Nanobody variants against a SWIM-type domain protein

The target is a SWIM-type domain-containing protein from land plants (Embryophyta).

Target sequence: MSASSLVADTVWKTIESTQSVTEEQLSILHFLFGKNLERATKIVDQRGVKKISGQPSGRSIFQVVGESRRKEEYFCFPEHYCACYSFFYDIVNRGEQLCCKHQLAARLAAALGAFIDVKVSDEQLALLLIKL

Starting nanobody, numbered sequentially along the chain: QLQLVETGGGLVKPGGSLRLSCVVSGFGIIFAIMAWVRQAPGKELEWVSSIRVASRDTYYEDSVKGRFTISTDNAKNTLYLQMSSLKPEDTAVYYCARGHLFDTDPEDIHWGQGTQVTVSS

This is the structural model for those sequences.
Amino acid sequence: MSASSLVADTVWKTIESTQSVTEEQLSILHFLFGKNLERATKIVDQRGVKKISGQPSGRSIFQVVGESRRKEEYFCFPEHYCACYSFFYDIVNRGEQLCCKHQLAARLAAALGAFIDVKVSDEQLALLLIKL
Amino acid sequence: QLQLVETGGGLVKPGGSLRLSCVVSGFGIIFAIMAWVRQAPGKELEWVSSIRVASRDTYYEDSVKGRFTISTDNAKNTLYLQMSSLKPEDTAVYYCARGHLFDTDPEDIHWGQGTQVTVSS
């Protein structure tokens, strides 16, 4: 585990526990994730993150709308760094970004409560998940 | 569409108080820099106060320090300016402005229509 990964994990845990983000924390995340963090904060502010919850189970997934005019949809599991594990290794091995902007947007929105709540039936949620 | 709508202006006597509100619709404010800017009759625009909403860091022009308080209610997507100890020189149209934390392009700053504050006997 790299020093950058340890710093990122500590910052995320603090943001999640306090449900707030400080200027210092944003500066650290911006150093680590670069333009993807900038883009993620814009996605959050443009109301581009939805939390889709199935009823009655309460199970949920995040959907992030892309910045393009066609509104490409990306499903994200922000609490499961493992879901991005293979992507993380490819980025780290090539020396590129650690996370994509959609994963960062979902994680910020989840931590700060800055998402659109959408409720669907558990059957509808299962259909969405099959498409993944 | 991003819209900024100011309310709360009016006529008040010297020493009085007002609270200005700016309701933001279309975009959230969490990663915004929100500002109050005023223009007195026949004068240039004057920056009054700013807030970096995510960190809650606040900044004030010297003549309003201790008298004005900027704040947000993120759940209501609303910016406030609590003004107290008002003076005649505070008479102006007050504008709400919004920029994004990482944008440096002036064209990305959005403005409200303004609300009139008049401090007079």

All structures and binding outcomes here are computer predictions rather than measurements.

What happens when the starting nanobody, our first template, takes the mutations F27V/F31L/S55D?

Result: The design ranks far lower. In the template, binder Phe27 rests on target Gln46, Phe31 sits among target Thr41, Val44, Asp45, Leu108 and Leu112, and Ser55 lies against target Thr22 and Glu23. The variant cannot be placed reliably, so whether the smaller side chains or the added negative charge are responsible is unclear.

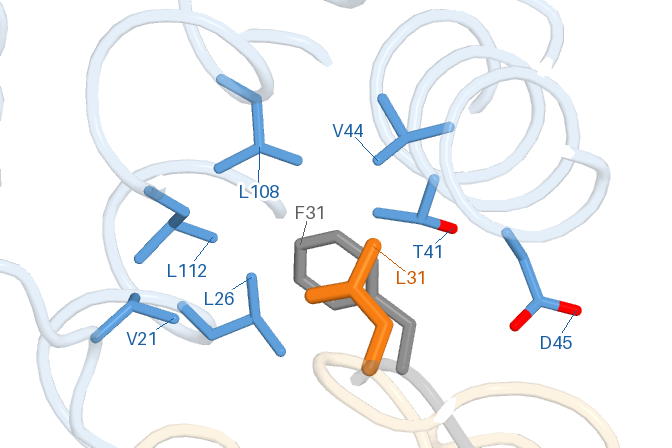
F31L near target Thr41, Val44, Leu108 and Leu112, with the old side chain gray, the new one orange and target residues blue. Each close-up shows one of several predicted models, with close polar atoms joined by dashes; a bond that most other predictions lack is treated as absent in the text.

What does A54V do in the binder's CDR2 loop?

Result: It is computed to be favorable and becomes the template. Ala54 only grazes target Val21 and Leu26, whereas valine settles against Val21. The added hydrophobic bulk probably closes a small gap.

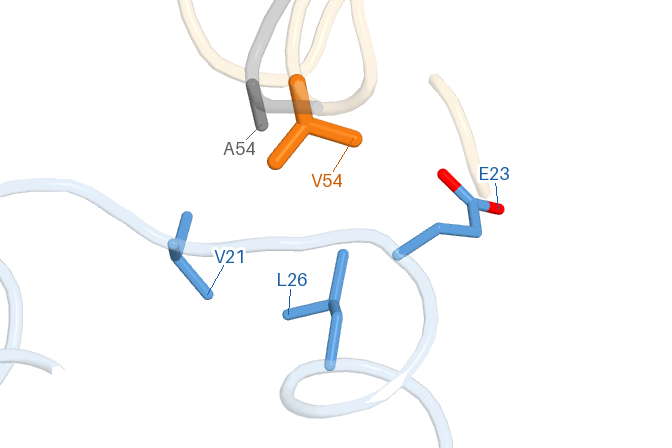
A54V beside target Val21, Glu23 and Leu26.

How does I30L/D57V fare?

Result: This design ranks higher, and both mutations carry forward. In CDR1, binder Ile30 hardly reaches the target, but Leu30 leans on target Leu112, and the backbones of binder Leu30 and Ala32 gain hydrogen bonds to target Asp45. In CDR2, Val57 meets target Glu23, where Asp57 has no lasting contact. Removing an acid near that glutamate may help, though neither mutation is tested alone.

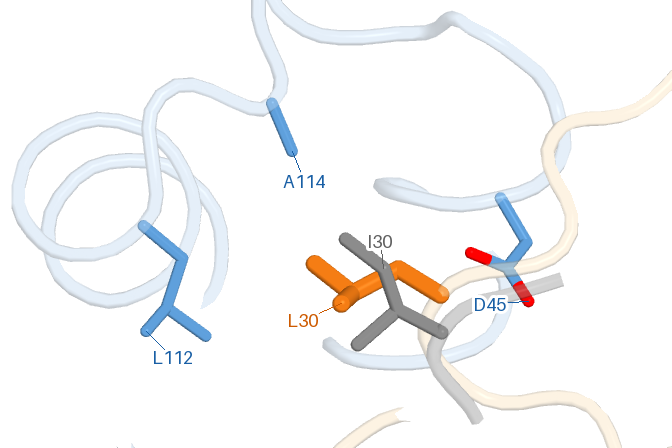
I30L with target Asp45, Leu112 and Ala114.

What about exchanging one CDR1 ring for another with F31H?

Result: The mutation is computed to be strongly unfavorable. No dependable binding arrangement emerges for the variant. Binder Phe31 occupies a largely hydrophobic site that includes target Val44 and Leu108, which likely suits the smaller, more polar histidine poorly.

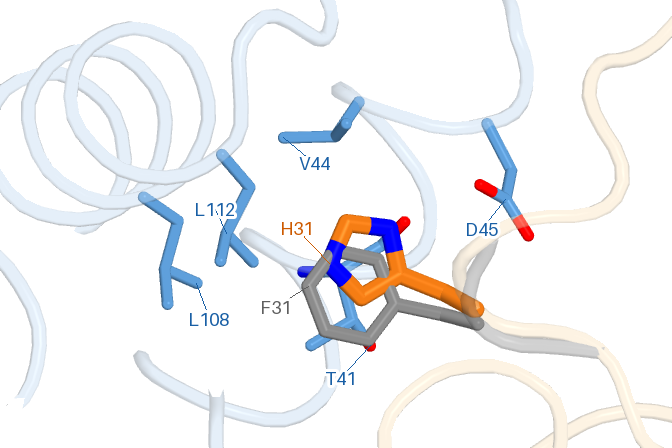
F31H laid onto the template's pose, among target Thr41, Val44, Asp45, Leu108 and Leu112.

How does A32T/S55R/L101I, one mutation in each CDR, compare?

Result: It ranks far below the template. Binder Arg55 touches target Thr22 and Glu23 but, despite its positive charge, forms no salt bridge to replace serine's hydrogen bond to Glu23. Binder Ile101 only brushes target Leu26, on which Leu101 rests. Binder residues 30, 31 and 32 also lose their backbone hydrogen bonds to target Asp45, so the cost may be spread across the loops.

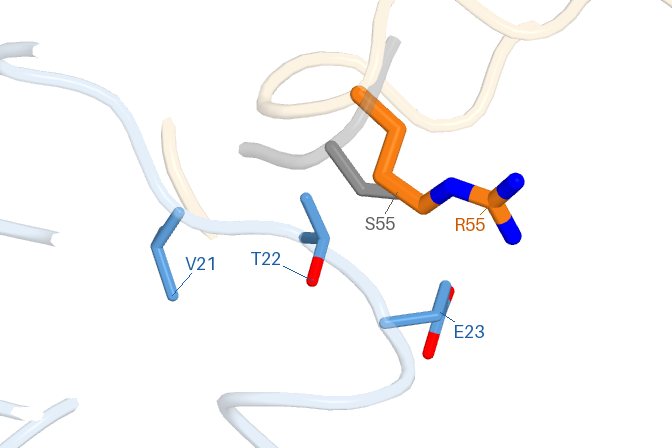
S55R next to target Val21, Thr22 and Glu23.

What is the effect of L30H/S55T/F102W?

Result: The combination is computed to be favorable and is the new template. Binder Thr55 keeps the hydrogen bond to target Glu23 and, with its extra methyl group, also contacts Val21, Thr22 and Leu26. In CDR3, Trp102 covers target Leu26, His30, Glu38 and Thr41 as phenylalanine does, and reaches Leu37 too. The binder's own His30 retains the backbone bond to target Asp45 while trading Leu112 for Ala114, and binder His100 now touches Asp45. Fuller packing plausibly explains the gain, but no single mutation can claim it.

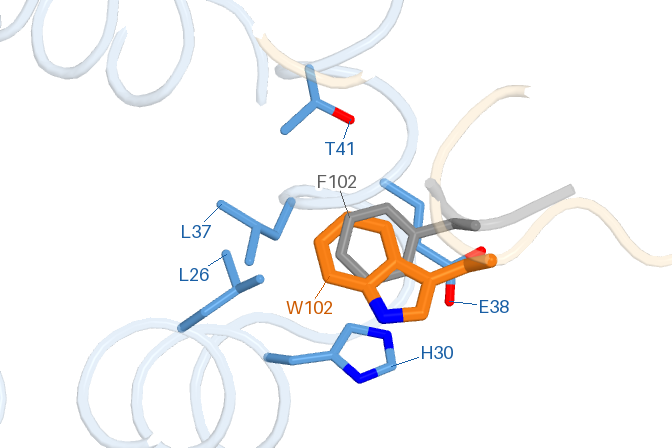
F102W against target Leu26, His30, Leu37, Glu38 and Thr41.

Where does F27P/V54I/T55N land?

Result: It ranks much lower. Binder Pro27 still meets target Gln46, Ile54 adds target Leu112, and CDR1 even gains hydrogen bonds to target Asp45 and Arg47. However, binder Asn55 keeps only the hydrogen bond to target Glu23, and binder Val57 parts from that residue. The lost CDR2 packing may outweigh the additions.

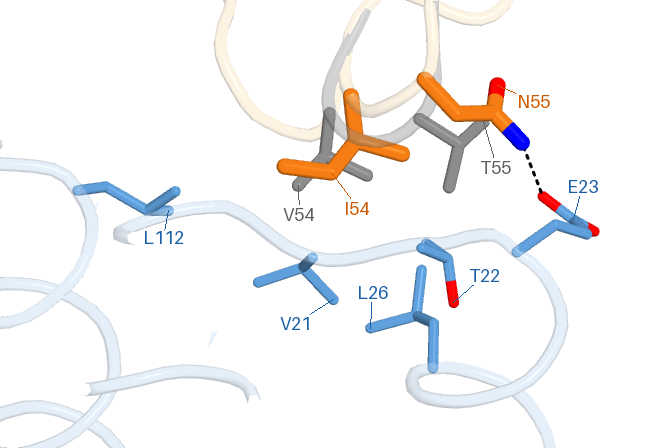
T55N and V54I with target Val21, Thr22, Glu23, Leu26 and Leu112.

What if G28Q gives a CDR1 glycine a side chain?

Result: The design ranks about level, and the template stays. Binder Gln28 preserves the bond between its backbone and that of target Asp45 and adds contact with Asp45 and Arg47, while binder His30 gains a hydrogen bond to Asp45. These extra contacts bring no clear predicted benefit.

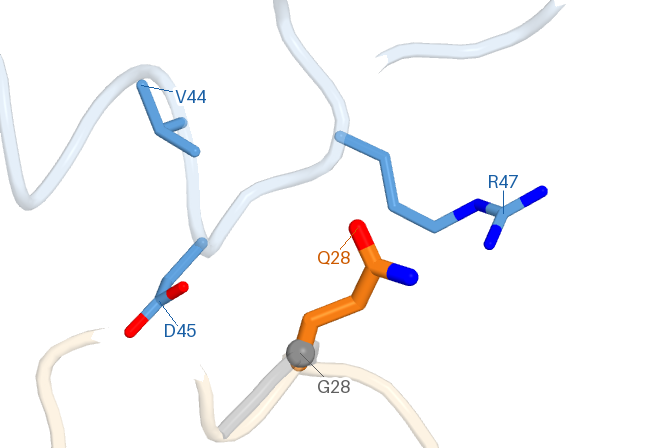
G28Q near target Val44, Asp45 and Arg47.

How does the template respond to T55K/W102V?

Result: The pair is computed to be highly unfavorable. The variant has no trustworthy placement, so its contacts are unknown. Valine is probably too small to span the helical target surface under binder Trp102, and lysine may fit poorly where the compact Thr55 sits.

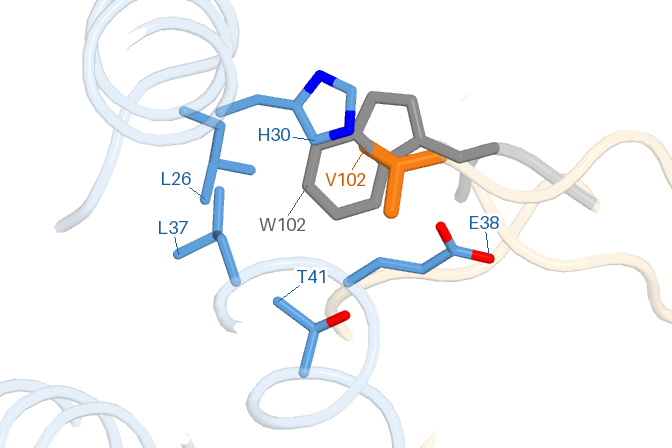
W102V with target Leu26, His30, Leu37, Glu38 and Thr41.

What comes of introducing two acids with T55D/R98E?

Result: This design ranks far lower. Binder Asp55 bonds to the backbone of target Glu23 but gives up threonine's packing. In CDR3, Arg98 forms a salt bridge with target Asp45, whereas Glu98 finds no stable partner. Both mutations bring negative charge toward acidic target residues, so repulsion is a reasonable suspect.

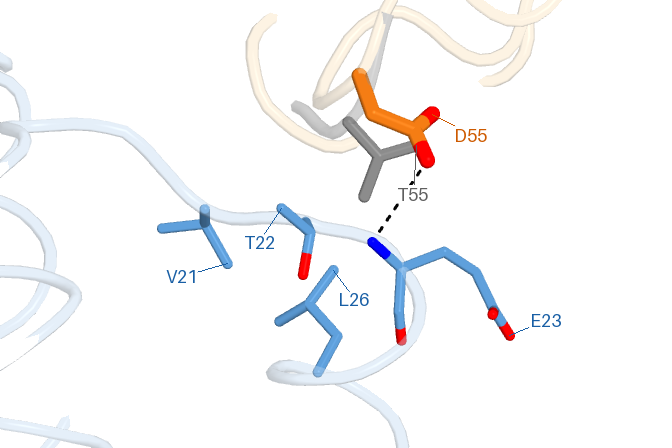
T55D beside target Val21, Thr22, Glu23 and Leu26.

And T55D by itself?

Result: Alone, it is also computed to be strongly unfavorable. Binder Asp55 touches target Glu23 and bonds to its backbone, but loses Val21, Thr22 and Leu26, and binder Val57 slips off Glu23. This one mutation suffices for a large drop, probably through both poorer fit and like charges. The separate cost of R98E remains unknown.

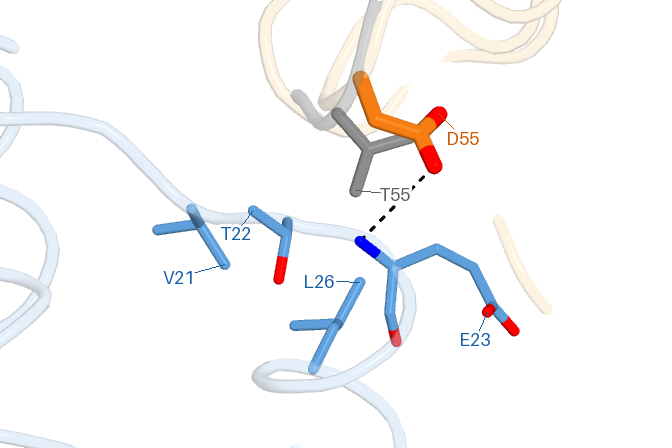
The single mutation T55D among target Val21, Thr22, Glu23 and Leu26.

How do the uncharged replacements T55Q/W102Y perform?

Result: The design ranks much lower than the template. Binder Gln55 reaches target Glu23 and Leu26 but lacks the hydrogen bond and the contacts with Val21 and Thr22. Binder Tyr102 stays on target His30, Glu38 and Thr41 while losing Leu26 and Leu37. Binder Arg52 and Val57 also stop packing against target Glu23. Both mutated sites shed hydrophobic contact, and either could be responsible.

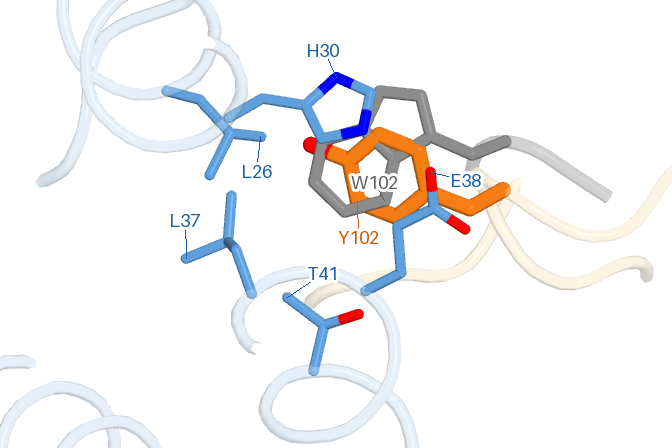
W102Y facing target Leu26, His30, Leu37, Glu38 and Thr41.

What does F31T change?

Result: It is computed to be unfavorable by a wide margin. Binder Thr31 hydrogen-bonds to target Asp45 and the Thr41 backbone, but no longer reaches Val44, Leu108 or Leu112. Binder His30 also loses its backbone bond to Asp45. Together with F31H, this suggests that polar groups cannot stand in for a large nonpolar ring here.

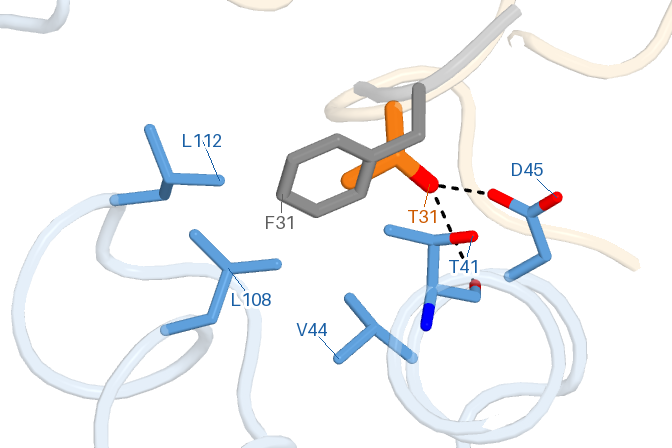
F31T among target Thr41, Val44, Asp45, Leu108 and Leu112.

Where does H30Q/T55D/V57D place?

Result: It ranks far below the template. Binder Gln30 keeps the backbone bond to target Asp45 and rests on Leu112. In CDR2, Asp55 holds only the backbone of target Glu23, Asp57 makes no persistent contact, and Arg52 loses its salt bridge to Glu23. T55D is costly even alone, and a second acid may add to the repulsion.

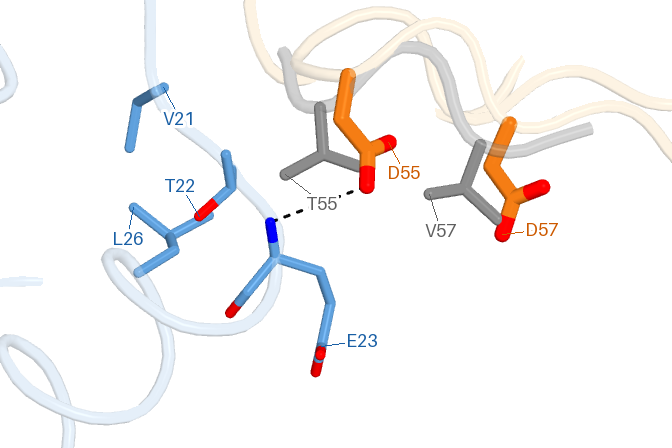
T55D and V57D near target Val21, Thr22, Glu23 and Leu26.

What happens when V54F puts an aromatic ring into CDR2?

Result: The mutation is computed to be very unfavorable. Binder Phe54 lies on target Glu23 and Leu26 instead of Val21, while binder Thr55 loses Leu26 and Val57 loses Glu23. The ring appears too bulky for valine's spot and seems to displace its neighbors.

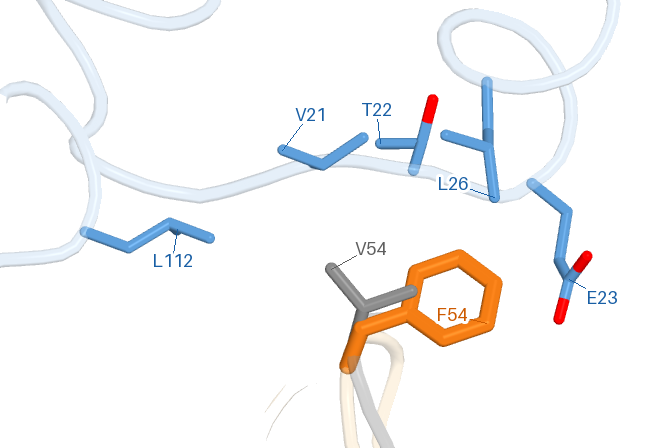
V54F with target Val21, Thr22, Glu23, Leu26 and Leu112.

How does H30L/G99L/W102F compare?

Result: It is computed to be roughly neutral, and the template is retained. Binder Leu30 keeps the backbone bond to target Asp45 and returns to Leu112, while Leu99, like the glycine it replaces, has no consistent target partner. Binder Phe102 covers tryptophan's patch except for target Leu26, which binder Leu101 picks up. A few other contacts lapse, yet the set appears to be tolerated.

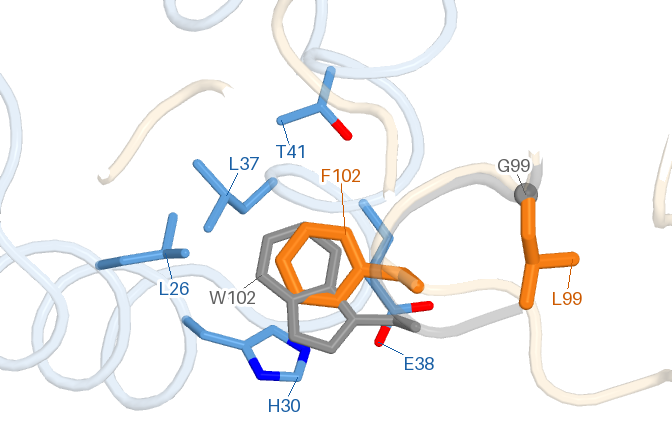
W102F and G99L with target Leu26, His30, Leu37, Glu38 and Thr41.

The best design overall is the template that carries I30H/A54V/S55T/D57V/F102W relative to the starting nanobody. It ranks far higher than the start, and its interface is predicted with confidence.

Final sequence: QLQLVETGGGLVKPGGSLRLSCVVSGFGIHFAIMAWVRQAPGKELEWVSSIRVVTRVTYYEDSVKGRFTISTDNAKNTLYLQMSSLKPEDTAVYYCARGHLWDTDPEDIHWGQGTQVTVSS

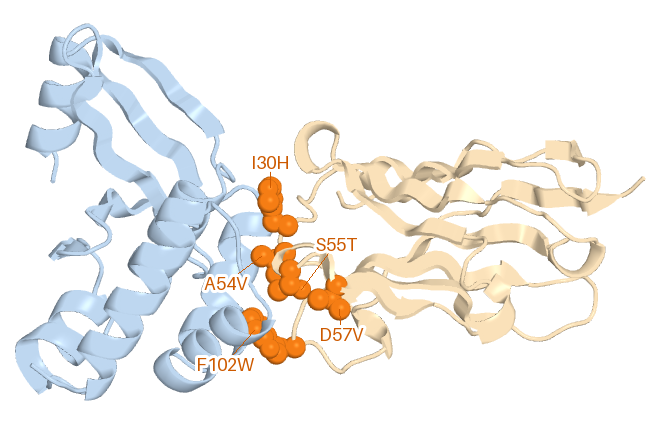
The final complex, with the target pale blue, the binder pale orange and side chains that differ from the start as orange spheres.

So what does this target want from a binder? In CDR1, the predictions favor Phe31 in the hydrophobic site formed by target Val44, Leu108 and Leu112, with nearby binder backbone groups hydrogen-bonding to target Asp45. Binder positions 28 and 30 look more permissive, perhaps because they bond through the backbone: glycine or glutamine serves at 28, and histidine or leucine at 30.

In CDR2, the predictions favor compact side chains against target Val21, Thr22, Glu23 and Leu26. That means valine at binder position 54, a threonine at 55 that both packs and hydrogen-bonds, and an uncharged valine at 57, with binder Arg52 pairing with Glu23. In CDR3, they favor tryptophan or phenylalanine at 102, lying across target His30, Leu37, Glu38 and Thr41. Alongside it, binder His100 bonds to target Thr41, and binder Arg98 and Asp103 form salt bridges with target Asp45 and Lys42 respectively, although none of these is tested in isolation.

The clearest things to avoid, by these predictions, are a smaller polar residue at binder position 31, an aromatic ring at 54 and an acid at 55. Designs with longer side chains at 55, valine or tyrosine at 102, or an acid at 57 or 98 also rank lower, though always in company with other mutations.